The target was a methylated-DNA-[protein]-cysteine S-methyltransferase DNA binding domain-containing protein from Planctomycetaceae.

Target sequence: MASTRAPAVAEVLWELKRADKLATYCNIATRAGFSAGANGRAMITCMKTIRRDWPHLQWWRAIRDDRTVLAGEHAEELEEWGATITPSEEDRVLVEFDEETKLMIWNEDGSQELANASDDDSEDNDEGGEEE

Starting antibody Fv, with VH and VL each numbered sequentially: VH: EVQLVQSGAEVKKPGSSVKVSCKASGGTFSRLIISWVRQAPGQGLEWMGVILSRSGLTNYAQKFQGRVTITADESTSTAYMELSSLRSEDTAVYYCARAKKGSPSLFGAYYWGQGTLVTVSS VL: NFMLTQPHSVSESPGKTVTISCTRSSGSFINKYVQWYQQRPGSAPTTVIYDGSKRPSGVPDRFSGSIDSSSNSASLTISGLKTEDEADYYCQSLDSSNDGVVFGGGTKLTVL

This is the structural model for those sequences.
């Protein structure tokens, strides 16, 4: 059976498009029903699947928890959207934007609002995707 | 096996509204992506809109914007399509359809309901 | 914001192969967004190809879907035609610019 993670993330990306907001890997994964994992690894794997299988979705609305993304296409999309991009070390850039109005935070009422609703997500990972 | 069962045929007067239901069965609570498609007599298929049942988010074809409302009830695994201000040209068979879980085409149909004939006449 | 154009009708003899075309007016097809539906008279549509080339359980492997980039078209190919294949066939593609789908006008397949 195919993993349910990527399809769930695809639905969350559509929520972000409709709201015209960004969200962090941790919050997206929690909304989709799983843990982003160490350094967002589970989300990095999901995003590779999203870009391959759902290229029409605005994948660039997902950013790392430290507000960085890879330089290149991801940064270009965010800059065109209206974020301020500041160079960082390595091949990453810092994404600055009006978080008060443009960062999606889902309601506390959600069963997965707790910071780590990830206790049951231990076996469904792809170890091949270590880059961002 | 997933099945989609729709409500029965309806006869409506111009200016009224119709609400068609589509119940998904063959599983427990699940996330549903339900599209609505209609077919006027002798005509092709026409997409009306979609709902993501968990979030309640919808998108409608421009032609129906303002007249169609699609809703869902996850607890009963049922989607609804309501079309208001009916005209004779709204006479059609209305289908619900569901995407295959994990499909790259979020709005593609994999499972189809049996159809609901709505006849609009004076 | 595009159209999908199908021939109005095609016909072929039992045992032969038919190809039904679906030409996109602007922008390129993305294979995984293409669906094909069969509708027999008086019946609801059924899906014969999803995600461009995959067959649902119960659809025989003589049904296949493909994309030709050079002509910007998708095709449904049915080999070993049987009289039960006589139906209307619709292509569909995602319309990502409007978060919706576009249907082709349909093709009536007659098996003589």
């Amino acid at each position: 059976m195919a993993s349910t993670r990527a399809p769930a993330v695809a639905e969350v990306l559509w929520e972000l498009k409709r709201a015209d907001k960004l969200a962090t890997y941790c919050n997206i994964a929690t909304r989709a029903g799983f843990s982003a994992g160490a350094n967002g690894r589970a989300m990095i794997t999901c995003m590779k699947t999203i870009r391959r299988d759902w290229p029409h979705l605005q994948w660039w609305r997902a950013i790392r928890d430290d507000r960085t993304v890879l330089a290149g296409e991801h940064a270009e999309e965010l800059e065109e959207w209206g974020a301020t991009i500041t160079p960082s070390e390595e091949d990453r850039v810092l994404v600055e934007f009006d978080e008060e109005t443009k960062l999606m935070i889902w309601n506390e009422d959600g069963s997965q609002e707790l910071a780590n609703a990830s206790d049951d997500d231990s076996e469904d990972n792809d170890e091949g995707g270590e880059e961002e | 096996e997933v099945q989609l069962v729709q409500s029965g045929a309806e006869v409506k007067k111009p200016g009224s509204s119709v609400k068609v239901s589509c119940k998904a069965s063959g599983g427990t609570f699940s996330r549903l992506i339900i599209s609505w498609v209609r077919q006027a007599p002798g005509q092709g298929l026409e997409w009306m809109g979609v709902i993501l049942s968990r979030s309640g988010l919808t998108n409608y074809a421009q032609k129906f914007q303002g007249r169609v409302t699609i809703t869902a009830d996850e607890s009963t695994s049922t989607a609804y399509m309501e079309l208001s201000s009916l005209r004779s040209e709204d006479t059609a068979v209305y289908y619900c359809a569901r995407a295959k879980k994990g499909s790259p085409s979020l709005f593609g149909a994999y499972y189809w309901g049996q159809g609901t004939l709505v006849t609009v006449s004076s | 914001n595009f159209m999908l154009t199908q021939p109005h009708s095609v016909s072929e003899s039992p045992g032969k192969t038919v190809t039904i075309s679906c030409t996109r007016s602007s922008g390129s097809f993305i294979n995984k967004y293409v669906q094909w539906y069969q509708q027999r008279p008086g019946s609801a549509p059924t899906t014969v190809i999803y995600d461009g080339s995959k067959r649902p359980s119960g659809v025989p492997d003589r049904f296949s879907g493909s994309i030709d980039s050079s002509s910007n078209s998708a095709s449904l190919t049915i080999s070993g035609l049987k009289t039960e294949d006589e139906a209307d066939y619709y292509c569909q593609s995602l319309d990502s610019s409007n978060d919706g789908v576009v249907f082709g006008g349909g093709t009536k397949l007659t098996v003589l």

All structures were predicted, and every binding outcome was inferred from them rather than measured.

Trial 1 put lysine in place of VH Leu57 and glutamine in place of VL Ser96. Predicted binding was far weaker than for the starting design, which remained the template, the best design so far. Leu57, in CDR-H2, had rested against target Trp14 and Glu15, and Ser96, in CDR-L3, against target His56. The variant could not be placed reliably, and neither edit could be blamed separately.

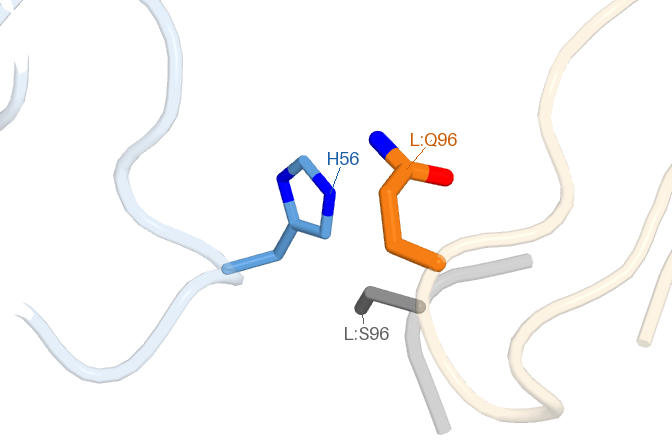
Glutamine in place of VL Ser96 near target His56, with the old side chain gray, the new one orange and the target blue. Dashes in these pictures mark polar contacts in a single prediction; the text goes by what most predictions agree on, which may be fewer bonds.

Trial 2, with leucine in place of VH Arg54 and asparagine in place of VL Lys32, left predicted binding about the same. In a shifted pose, leucine gave up a hydrogen bond to the backbone of target Arg31, while asparagine traded a salt bridge with target Asp53 for a hydrogen bond to its backbone. Removing positive charges near target Arg31 and Arg52 may have offset these losses. The template was retained.

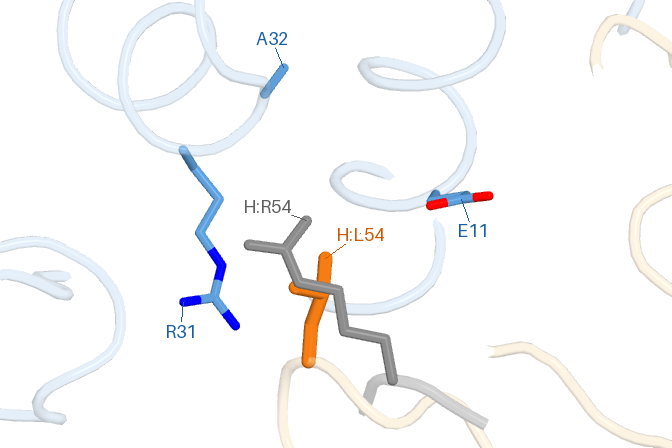
Leucine in place of VH Arg54, with target Glu11, Arg31 and Ala32.

In trial 3, tryptophan in place of VH Arg54 was predicted to impair binding and was discarded. The indole lay against target Glu11, but the hydrogen bond to target Arg31 disappeared, as did the packing of VH Ser55 against target Glu15. The bulky ring may have disturbed the fit of CDR-H2.

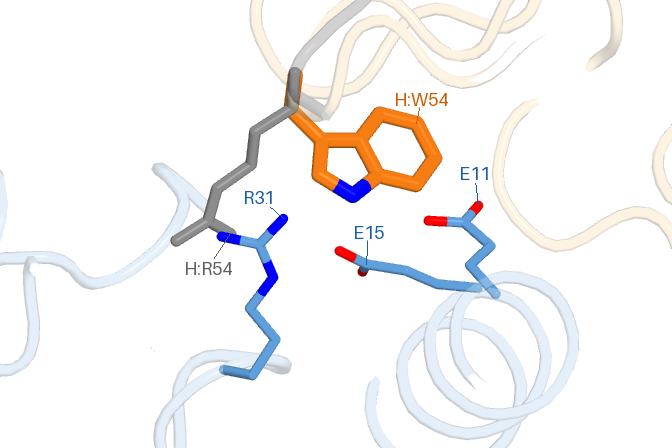
Tryptophan in place of VH Arg54 near target Glu11, Glu15 and Arg31, with the old binder overlaid on the new pose.

Trial 4 introduced isoleucine in place of VH Leu52 and methionine in place of VL Ile30, a pair predicted to be harmless but not adopted. The new residues kept their predecessors' contacts with target Trp14 and Pro55, respectively, and VL Tyr33 gained a hydrogen bond to the backbone of target Asp53. Both sites seemed to tolerate another hydrophobic side chain.

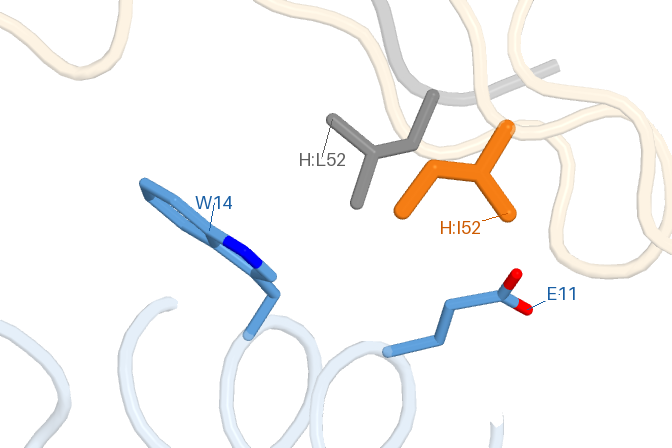
Isoleucine in place of VH Leu52, with target Glu11 and Trp14.

Trial 5 combined phenylalanine in place of both VH Leu52 and VH Thr58 with asparagine in place of VH Leu106. The modelled interaction was about as strong as before, and the template stood. As the pose shifted, Phe52 reached target Glu11 as well as Trp14, and Asn106 hydrogen-bonded to target Trp54. These gains perhaps balanced the lost backbone hydrogen bond from VH position 58 to target Arg18.

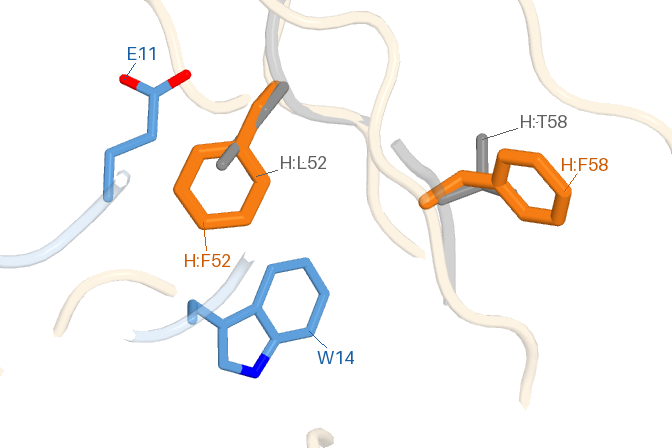
Phenylalanine in place of VH Leu52 and Thr58 near target Glu11 and Trp14, with the old binder overlaid on the new pose.

With isoleucine in place of VH Thr58, the variant of trial 6 was expected to be a far weaker binder and was dropped. No dependable pose emerged. Thr58 had bonded to target Arg18 through its backbone, which isoleucine shares, and phenylalanine had been tolerated there alongside other edits, so the contacts did not explain the decline.

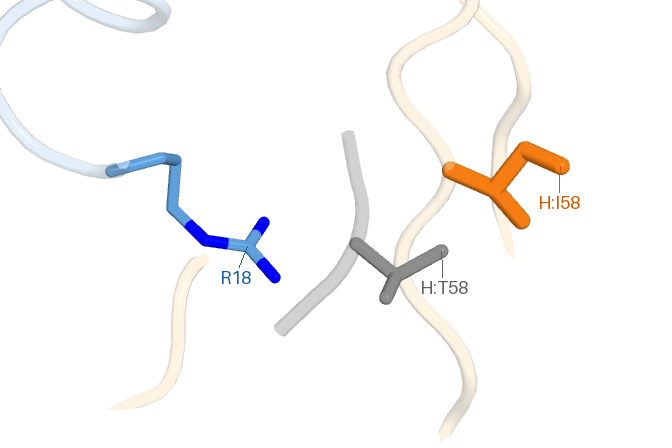
Isoleucine in place of VH Thr58, with target Arg18.

Trial 7 put tyrosine in place of Arg31, glycine in place of Leu57 and isoleucine in place of Ser105, all in VH. The set was predicted to be very harmful and was rejected. Its pose was uncertain, but tyrosine could not reproduce the CDR-H1 arginine's salt bridge with target Glu11, and glycine had no side chain to cover target Trp14. Either loss could have contributed.

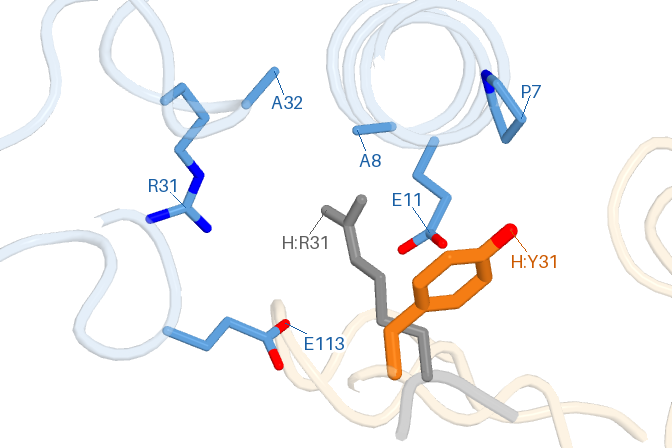
Tyrosine in place of VH Arg31, with target residues including Ala8 and Glu11.

Trial 8 tested isoleucine in place of VH Leu52, glutamate in place of VH Arg54, leucine in place of VH Lys101 and serine in place of VL Leu94. Predicted binding was much weaker, with no credible pose, and none was kept. Lys101 had contacted target Thr4, and Leu94 target His56. Glutamate might have been repelled by target Glu11 and Glu15, although its effect was not isolated.

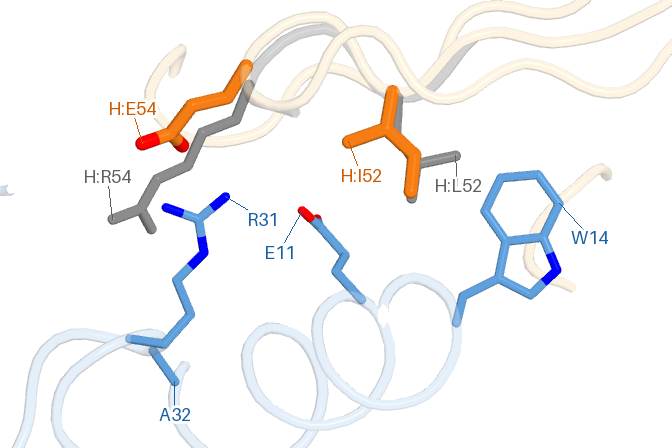
Glutamate in place of VH Arg54 and isoleucine in place of VH Leu52, overlaid on the earlier pose near target Glu11, Trp14 and Arg31.

In trial 9, tryptophan in place of VH Arg54 was paired with threonine in place of VL Leu94, and the modelled interaction got weaker. Tryptophan lay against target Glu11 and Arg31 and hydrogen-bonded to Glu15, but VL positions 94 and 96 both lost contact with target His56. Since tryptophan alone had already been unfavorable, threonine's share was unclear. The template was unchanged.

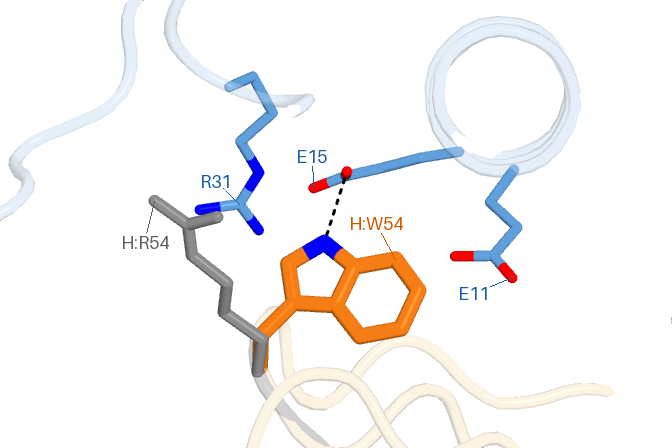
Tryptophan in place of VH Arg54 beside target Glu11, Glu15 and Arg31, with the old binder superposed on the new pose.

Trial 10 put glycine in place of Asn59, tyrosine in place of Ser103, leucine in place of Pro104 and arginine in place of Phe107, all in VH. Together they were predicted to impair binding severely and were set aside. Asn59 and Phe107 had pressed against target Trp14, while the backbones of Ser103 and Pro104 had hydrogen-bonded to target Trp54. Both tryptophan sites may have been disrupted, though no reliable pose was available to show this.

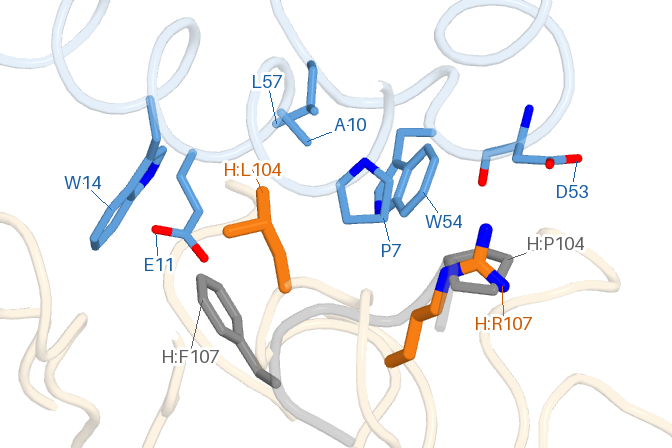
Leucine in place of VH Pro104 and arginine in place of VH Phe107, overlaid on the earlier pose near target Trp14, Asp53 and Trp54.

Arginine in place of VH Leu57, in trial 11, made predicted binding far weaker and was not kept. The pose was unresolved. Where leucine had covered target Trp14 and Glu15, a long cationic side chain may have been repelled by nearby target Lys17 and Arg18, an interpretation that also fitted the lysine of trial 1.

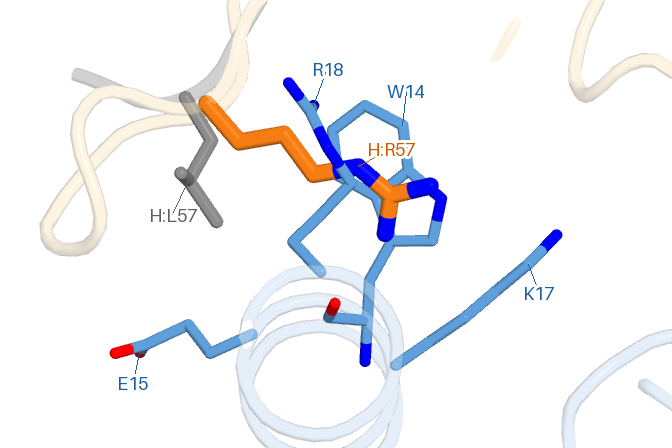
Arginine in place of VH Leu57, overlaid on the earlier pose near target Trp14, Glu15, Lys17 and Arg18.

Trial 12 used asparagine in place of both VH Val50 and VH Ser55, with methionine in place of VH Leu57. This variant was expected to be a weaker binder and was abandoned. The original residues had all faced the target helix around Trp14 and Glu15, Val50 only marginally. Their replacements may have fitted it poorly, but the pose was too uncertain to tell.

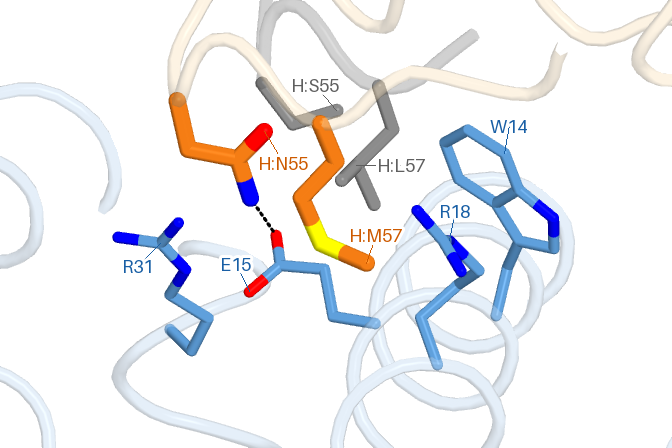
Methionine in place of VH Leu57 and asparagine in place of VH Ser55, with target Trp14, Glu15 and Arg18.

Trial 13 introduced lysine in place of VH Pro104 and glycine in place of VL Asn31. Predicted binding was stronger, and the variant became the template. Proline's backbone hydrogen bond to target Trp54 gave way to a salt bridge between lysine and target Asp53. In the shifted pose, VL Lys32 lost its own bridge to Asp53 but no longer sat near the like charge of target Arg52. VL position 31 made no steady contact before or after, so the CDR-H3 lysine was the likelier, though unproven, contributor.

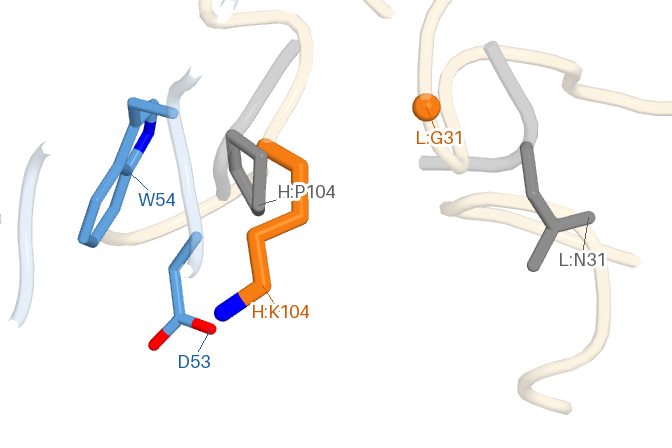
Lysine in place of VH Pro104 and glycine in place of VL Asn31, with target Asp53 and Trp54 and the old binder overlaid on the new pose.

With threonine in place of VH Leu57, in trial 14, the modelled interaction got much stronger, and the edit was carried forward. Threonine kept leucine's packing against target Trp14 and Arg18 but no longer touched Glu15, while VH Arg31 gained contact with target Ala8. A short, branched side chain may have preserved useful packing without crowding the glutamate with a nonpolar group.

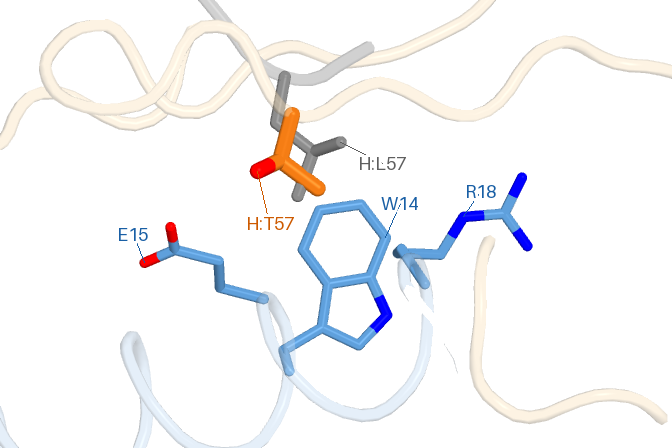
Threonine in place of VH Leu57, with target Trp14, Glu15 and Arg18.

In trial 15, asparagine in place of VH Ser55 was predicted to be very harmful and was rejected. It added a hydrogen bond to the existing contact with target Glu15, but the pose moved, and target Glu11 lost both its salt bridge with VH Arg31 and its packing against VH Leu52. Accommodating the larger side chain apparently cost more than the new bond supplied.

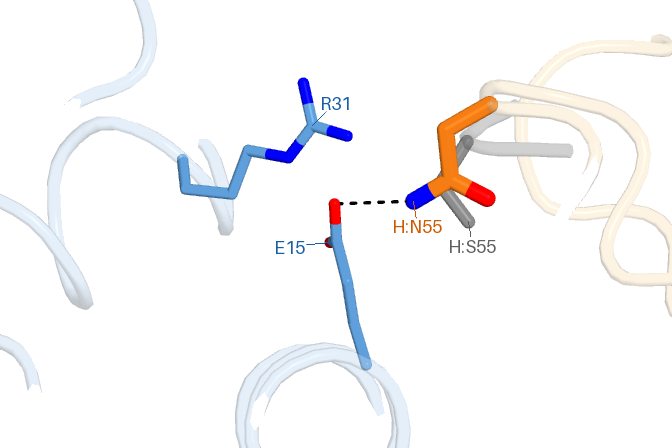
Asparagine in place of VH Ser55, with target Glu15 and Arg31.

Trial 16 combined leucine in place of VH Arg54, lysine in place of VH Ala99 and glycine in place of VL Ser96. The set was predicted to improve binding and entered the template. In an altered pose, leucine lay against target Arg31 and Gly110 without arginine's like charge. Lysine formed a salt bridge with target Glu11 where alanine had made no steady contact, and VL position 96 remained unengaged. Better charge matching was a plausible cause, although no edit was isolated.

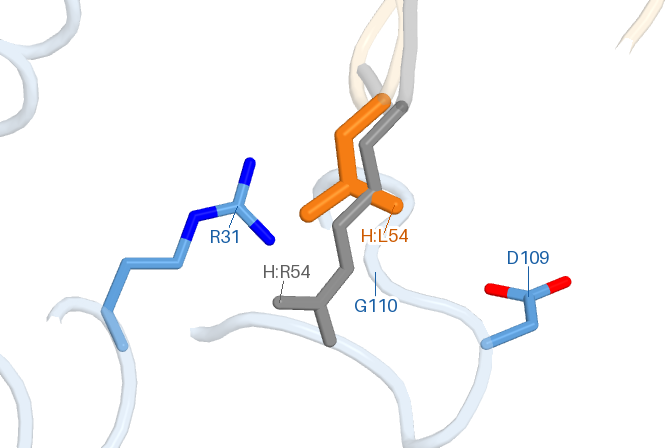
Leucine in place of VH Arg54 near target Arg31, Asp109 and Gly110, with the old binder overlaid on the new pose.

Trial 17 put alanine in place of VH Leu32, valine in place of VH Ile33, lysine in place of VL Ile30 and tyrosine in place of VL Gly52. The variant was expected to be a stronger binder and became the template. The edited sites explained little: Val33 only grazed target Glu11, against which isoleucine had packed, Lys30 was marginal, and the others made no steady contact. The effect may have been indirect, as VH Leu52 and Asn59 regained packing against target Trp14, although VH Arg31 lost its salt bridge with target Glu11.

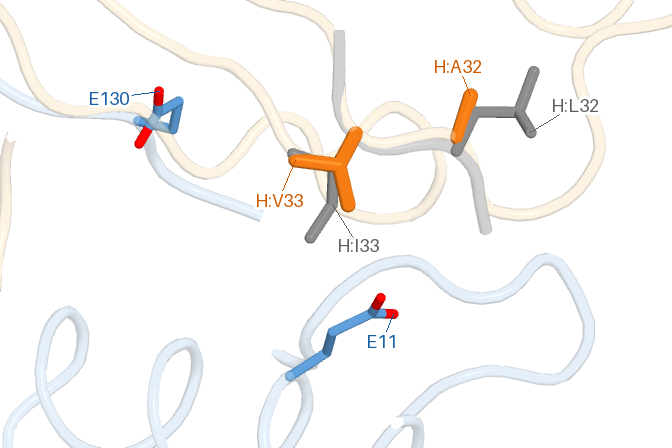
Valine in place of VH Ile33 and alanine in place of VH Leu32, with target Glu11 and Glu130.

The best design carried the edits of trials 13, 14, 16 and 17. Its interface was modelled with confidence, and its predicted binding was far stronger than at the start.

Final sequence: VH: EVQLVQSGAEVKKPGSSVKVSCKASGGTFSRAVISWVRQAPGQGLEWMGVILSLSGTTNYAQKFQGRVTITADESTSTAYMELSSLRSEDTAVYYCARKKKGSKSLFGAYYWGQGTLVTVSS VL: NFMLTQPHSVSESPGKTVTISCTRSSGSFKGKYVQWYQQRPGSAPTTVIYDYSKRPSGVPDRFSGSIDSSSNSASLTISGLKTEDEADYYCQSLDGSNDGVVFGGGTKLTVL

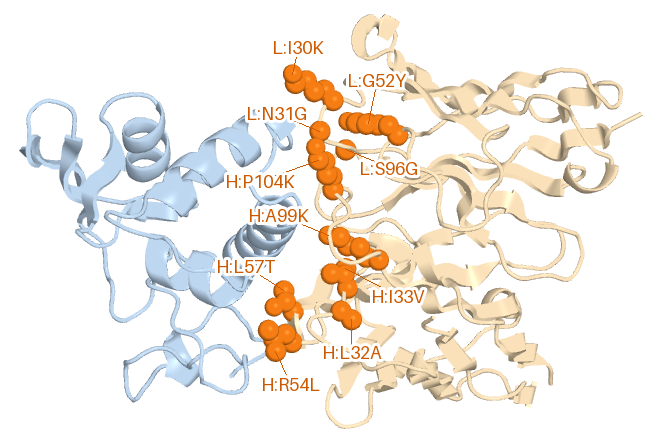
The whole final complex, with the target pale blue, the binder pale orange and side chains that differ from the start as orange spheres.

Overall, the predictions favored a binder that surrounded target Trp14 with hydrophobic side chains at VH positions 50, 52 and 107, while compact, polar VH Thr57 and Asn59 contacted both that tryptophan and target Arg18. They also favored complementary charges, pairing VH Lys99 with target Glu11, VH Lys104 with target Asp53, and VL Asp99 with target Lys17. Leucine suited VH position 54 beside target Arg31, a small serine suited VH position 55 beside target Glu15, and VH Lys104 and the aromatic VL Tyr33 covered target Trp54. The clearest choices to avoid lay in CDR-H2 of VH: tryptophan at 54, asparagine at 55, long cationic side chains at 57 and isoleucine at 58.